Interviewer: The target is a transcriptional regulator with this sequence: MIEKASDATARSRWAPAPDQLPGDLTELTGPTQGTVVLPLHLAWSGLRAFDLGDEKLLLGMYRIVLLNGRREDYTCYLDAAQLIAHWPILRKMLGRGVRTVWEDRFAQLQPAAAA

The starting antibody Fv, numbered sequentially along each chain, is: VH: QVQLPESGPRLVKPSETLSLTCSVSGESVSNYHSIWTWIRQHPGKGLEWIGNINSRGRTIYSPSLKTRLTISIDTSKNQFYLRLNSATAADTAVYYCARYGGDYDNPRLGTDGMDVWGQGTTVTVSS VL: DIVMTQSPLSLPVTPGEPASISCRSSQSLQVAKGISLLDWYLQKPGQSPQLLIYLMSNRASGVPDRFSGSGSGTYFTLKISRVEAEDVGVYYCMQTIPGSFTFGQGTKVEIK

Where does it sit?

Designer: Over the target's L40, H41, W44 and R48, and the nearby helical E72 and D73. All structures and binding outcomes here are predicted, not measured. I label antibody residues by chain; unlabelled residues are the target's.

Interviewer: The start is our first incumbent, the design to beat. What does heavy-chain R56S/I60W/Y104S do?

Designer: It is predicted to be severely damaging. Originally, heavy-chain R56 hydrogen-bonds to the N68 backbone, heavy-chain I60 rests against W44, and heavy-chain Y104 engages H41 and D73. The mutant has no reliable pose, so its contacts cannot be read.

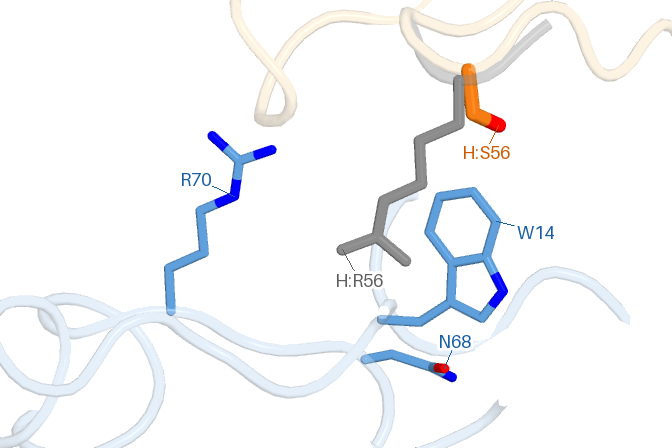
Heavy-chain R56S near target W14, N68 and R70, with the old side chain gray, the new orange and target residues blue. Only one of the repeated predictions is pictured each time, with dashes for its possible hydrogen bonds; some don't hold up in repeat predictions, and the text doesn't count them.

Interviewer: And heavy-chain R108E with light-chain A32S?

Designer: Predicted binding is reduced. Heavy-chain 108, in CDR-H3, goes from grazing V37 to grazing Y77, while light-chain 32 stays against T35. The charge reversal might matter, but these contacts explain little.

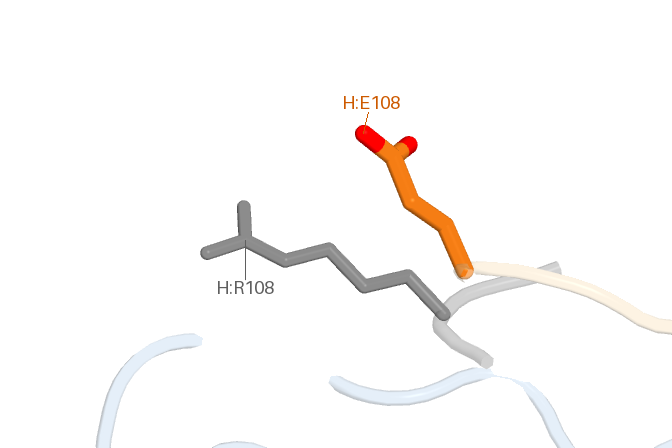
Heavy-chain R108E, with no target residue close enough to show.

Interviewer: What about heavy-chain I60H/Y104I?

Designer: This is predicted to boost binding and becomes the incumbent. Heavy-chain H60, in CDR-H2, keeps isoleucine's packing against W44 and adds hydrogen bonds to it, including its backbone. Heavy-chain I104 gives up tyrosine's H41 and D73 contacts, so the histidine plausibly drives the gain, though neither swap is isolated.

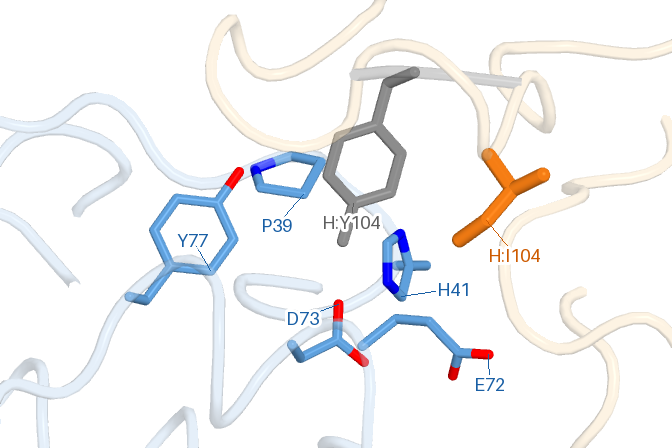
Heavy-chain Y104I near target P39, H41, E72, D73 and Y77.

Interviewer: Heavy-chain N106S/G110S, both in CDR-H3?

Designer: Predicted binding is essentially unchanged, and the incumbent stays. Heavy-chain G110 only brushes V37, L38, P39 and Y77, and neither new serine finds a steady partner.

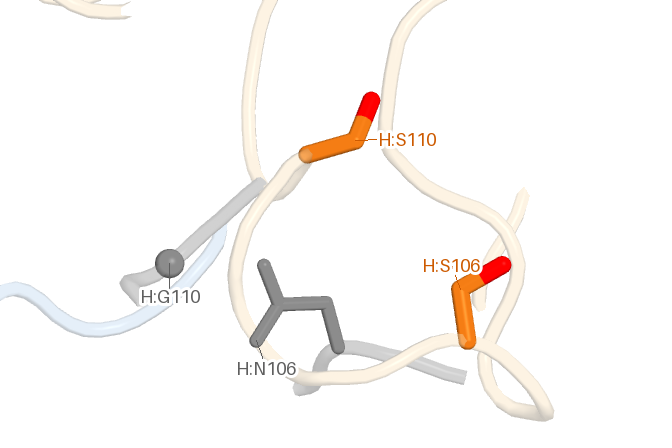
Heavy-chain G110S and N106S, with the old binder overlaid on the new pose and no target residue close enough to show.

Interviewer: How does heavy-chain H33L/S55Y/R108T fare?

Designer: It is predicted to bind more weakly. Heavy-chain 33 stays against H41, and the previously idle heavy-chain 55 skims N68 and R70, but heavy-chain 108 leaves C76. The pose shifts, and heavy-chain Y32 loses its hydrogen bond to E72. No single swap can be blamed.

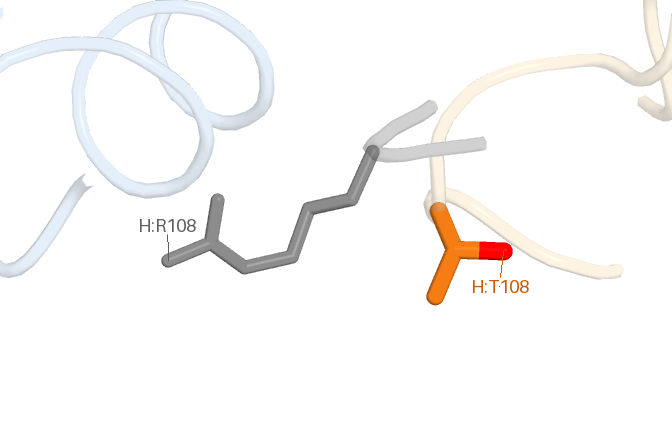
Heavy-chain R108T, with the old binder overlaid on the new pose and no target residue close enough to show.

Interviewer: And heavy-chain G102S/N106S/D112E?

Designer: Predicted binding is improved, making this the incumbent. Where glycine had no steady contact, heavy-chain S102 hydrogen-bonds to H41 and the L40 and H41 backbone. Heavy-chain E112 keeps aspartate's salt bridge with R48 and, one carbon longer, also reaches the L40 backbone. Heavy-chain S106 now meets C76. Satisfying exposed backbone groups probably helps.

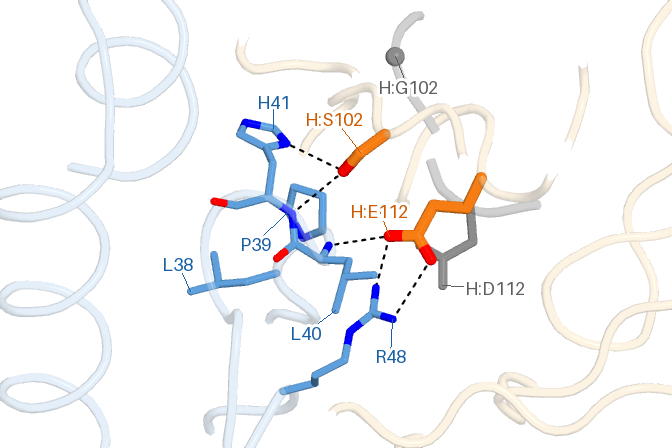
Heavy-chain D112E and G102S near target L38, P39, L40, H41 and R48.

Interviewer: What of heavy-chain T59P with light-chain A32L/L37K?

Designer: They are predicted to diminish binding sharply. Heavy-chain 59 still just grazes W44, and light-chain L32 fits closer against T35 and V37. However, light-chain 37 stops packing against R48, and the heavy-chain E112 salt bridge disappears. Lysine's positive charge may be unwelcome beside that arginine.

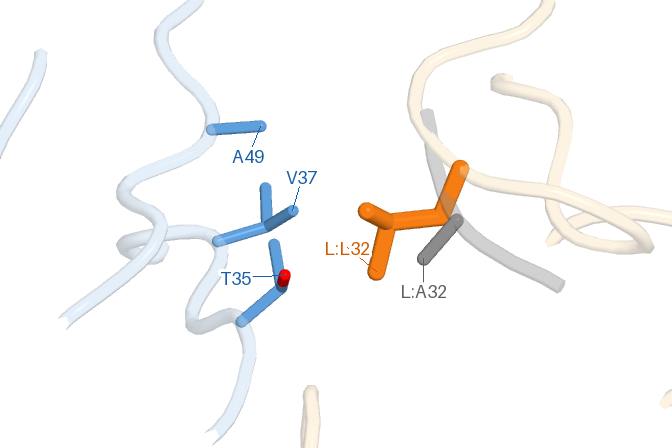
Light-chain A32L near target T35, V37 and A49.

Interviewer: Heavy-chain T59I/I104L?

Designer: The pair is predicted to be damaging. Heavy-chain 59 remains peripheral. In the incumbent, heavy-chain I104 has settled against P39, E72, C76 and Y77; leucine loses all that, and heavy-chain S102 loses its backbone bonds. Isoleucine's branching close to the backbone may fit better here.

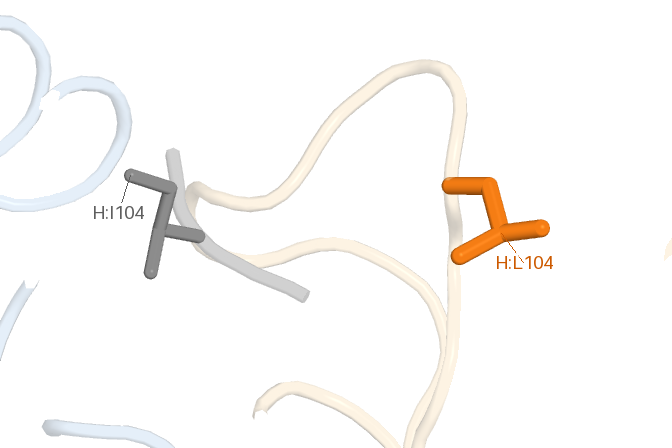
Heavy-chain I104L, with the old binder overlaid on the new pose and no target residue close enough to show.

Interviewer: What happens with heavy-chain H33L/S55Y/T111P?

Designer: This is predicted to be advantageous and takes over as incumbent. Heavy-chain 33 trades a hydrogen bond to E72 for packing against H41. Heavy-chain Y55 lays its ring against W14, which serine did not reach, and heavy-chain R56 joins it. Heavy-chain 111 makes no steady contact either way, though proline may stiffen CDR-H3. The first two swaps also appeared in a weaker mutant, so context seems to matter.

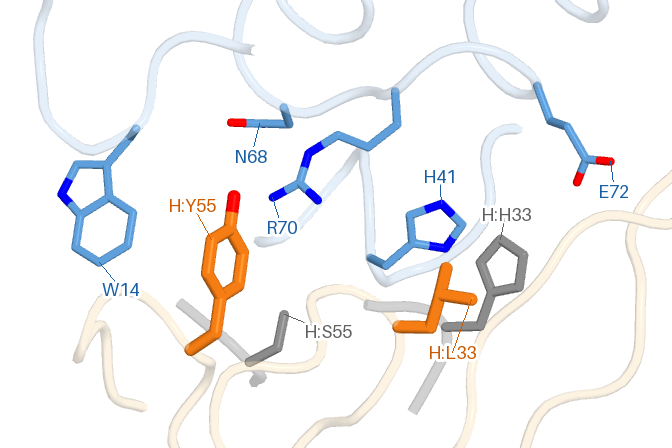
Heavy-chain H33L and S55Y near target W14, H41, N68, R70 and E72.

Interviewer: Heavy-chain D103E/R108T?

Designer: It is predicted to diminish binding. Heavy-chain 103 escapes the like charge of E72 and grazes P39, while heavy-chain 108, previously free, skims Y77. But heavy-chain I104 slips off P39 and Y77, which may outweigh any relief from repulsion.

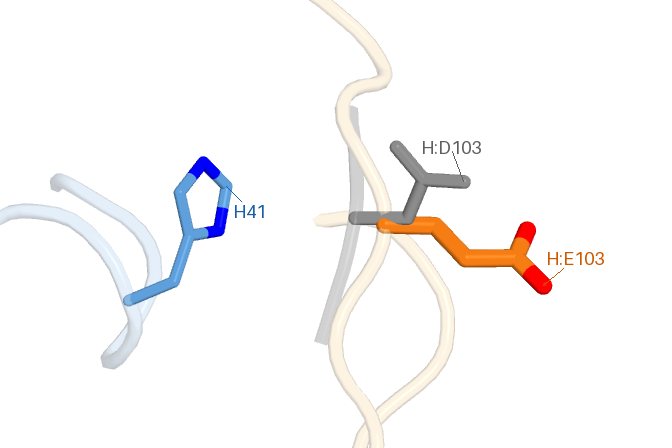
Heavy-chain D103E near target H41.

Interviewer: And reverting with heavy-chain Y55S/E112D?

Designer: That is predicted to bind far more weakly. Serine loses tyrosine's contact with W14. Aspartate still pairs with R48, but the pose shifts and heavy-chain S102 loses its hydrogen bonds. The salt bridge alone seems insufficient to hold the arrangement.

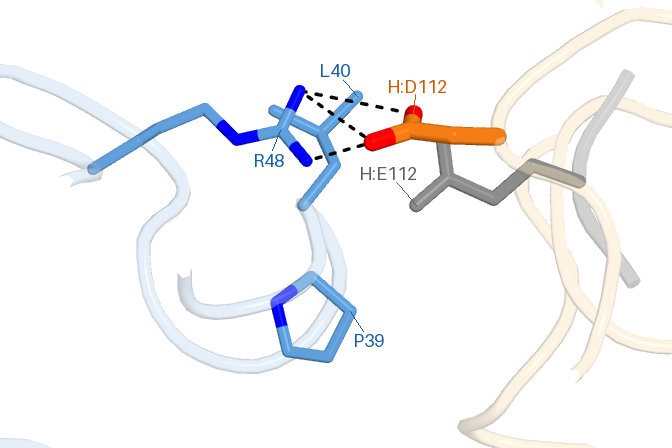
Heavy-chain E112D near target P39, L40 and R48.

Interviewer: What about heavy-chain L33H/R56Y?

Designer: Predicted binding is greatly reduced. Heavy-chain 33 touches H41 either way. Heavy-chain R56 packs against W14 and hydrogen-bonds to N68 and the W14 and L67 backbone, whereas tyrosine merely brushes N68. Heavy-chain Y55 also leaves W14. Arginine's several hydrogen-bond donors look hard to replace.

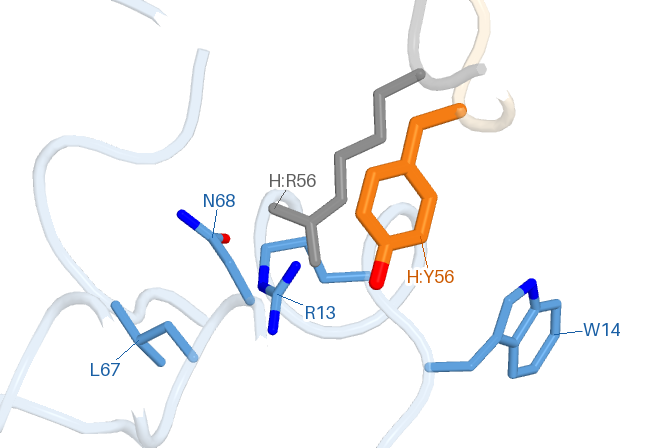
Heavy-chain R56Y near target R13, W14, L67 and N68.

Interviewer: Heavy-chain L33S/L109R?

Designer: This mutant is predicted to be very damaging. Heavy-chain 33 still meets H41, but heavy-chain 109 abandons V37, L38 and P39 and only grazes Y77. That nonpolar strip probably suits leucine better than a charged side chain.

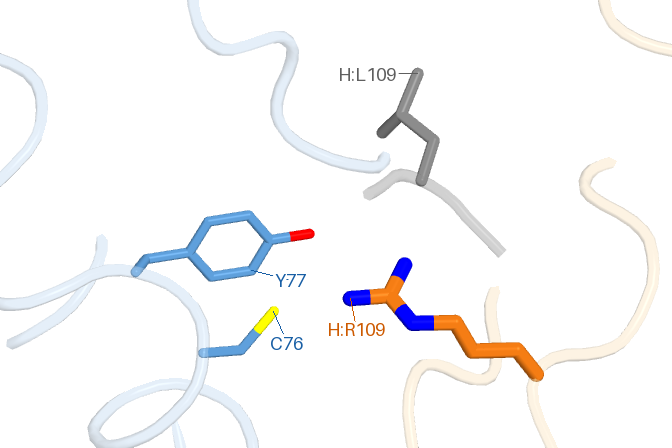
Heavy-chain L109R near target C76 and Y77, with the old binder overlaid on the new pose.

Interviewer: And heavy-chain R108T/G110S with light-chain I97T?

Designer: They are predicted to diminish binding greatly. None of these positions has a steady contact beforehand, and only heavy-chain S110 gains one, a hydrogen bond to Y77. Meanwhile heavy-chain L109 loses V37, and heavy-chain S102 loses the L40 backbone. The cost may be indirect, through loop shape.

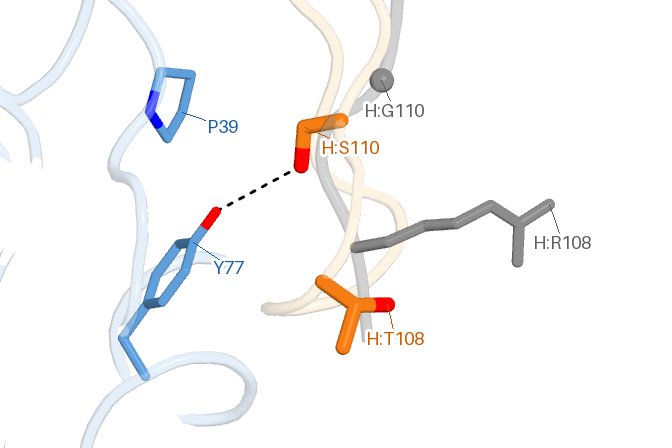
Heavy-chain G110S and R108T near target P39 and Y77.

Interviewer: How about heavy-chain D103E/R108T/L109H?

Designer: It is predicted to bind much more weakly. Heavy-chain 103 leaves E72, and heavy-chain 108 just brushes V37. Histidine at heavy-chain 109 loses leucine's whole patch, and heavy-chain S102 loses its backbone bonds. The first two swaps cost less by themselves, which implicates L109H.

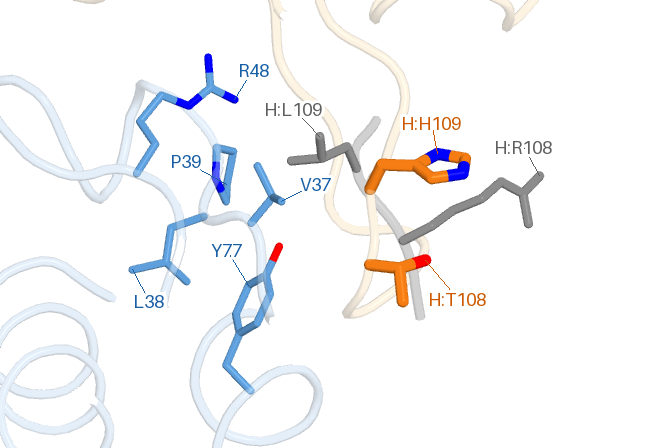
Heavy-chain L109H and R108T near target V37, L38, P39, R48 and Y77.

Interviewer: And heavy-chain R56K with light-chain L37M?

Designer: Predicted binding is sharply reduced. Methionine preserves leucine's packing against R48. Lysine keeps the N68 hydrogen bond but loses arginine's hold on W14 and L67, and heavy-chain Y55 comes off W14. Positive charge alone appears not to suffice.

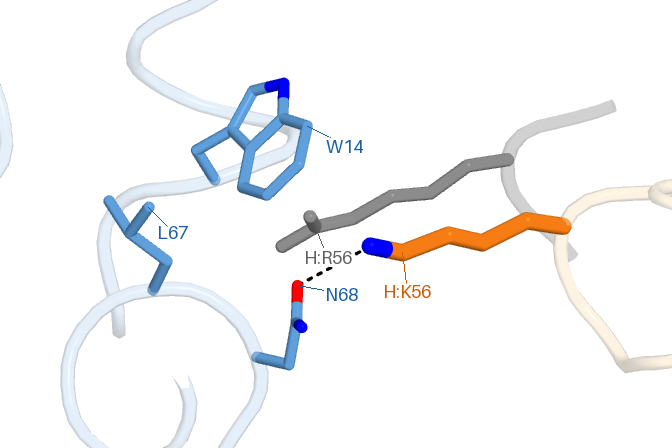
Heavy-chain R56K near target W14, L67 and N68.

Interviewer: Which design comes out best overall?

Designer: The incumbent, carrying heavy-chain H33L/S55Y/I60H/G102S/Y104I/N106S/T111P/D112E and the original light chain. It is predicted to bind far more tightly than the start, with a confidently modelled interface. Its sequence is: VH: QVQLPESGPRLVKPSETLSLTCSVSGESVSNYLSIWTWIRQHPGKGLEWIGNINYRGRTHYSPSLKTRLTISIDTSKNQFYLRLNSATAADTAVYYCARYGSDIDSPRLGPEGMDVWGQGTTVTVSS VL: DIVMTQSPLSLPVTPGEPASISCRSSQSLQVAKGISLLDWYLQKPGQSPQLLIYLMSNRASGVPDRFSGSGSGTYFTLKISRVEAEDVGVYYCMQTIPGSFTFGQGTKVEIK

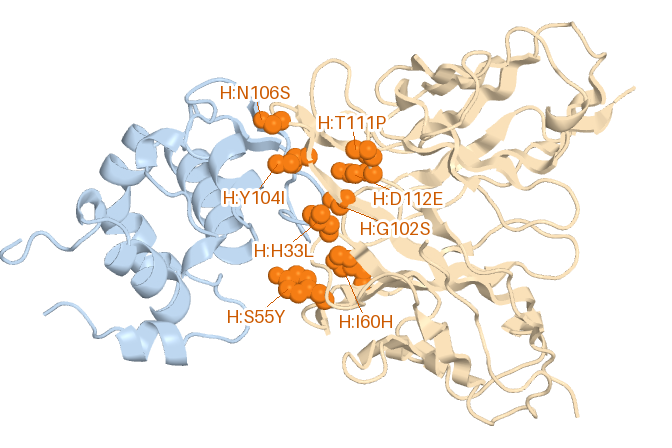
The final complex, with the target pale blue, the binder pale orange and side chains differing from the start as orange spheres.

Interviewer: So what does this target want from a binder?

Designer: In CDR-H2, the predictions favor tyrosine at heavy-chain 55 and arginine at 56 against W14, and histidine at heavy-chain 60 to pack and hydrogen-bond with W44. In CDR-H3, they favor a small hydroxyl at heavy-chain 102 for L40 and H41, isoleucine at heavy-chain 104 against P39, C76 and Y77, and leucine at heavy-chain 109 along V37 to P39. R48 appears best served by glutamate at heavy-chain 112 and leucine at light-chain 37.

They disfavor polar replacements at heavy-chain 109, positive charge beside R48, and losing arginine at heavy-chain 56. Every mutant altering heavy-chain R108 also fares worse, though that change is never isolated. Even conservative swaps deserve caution when they disturb the bonds made by heavy-chain S102 or the packing against W14.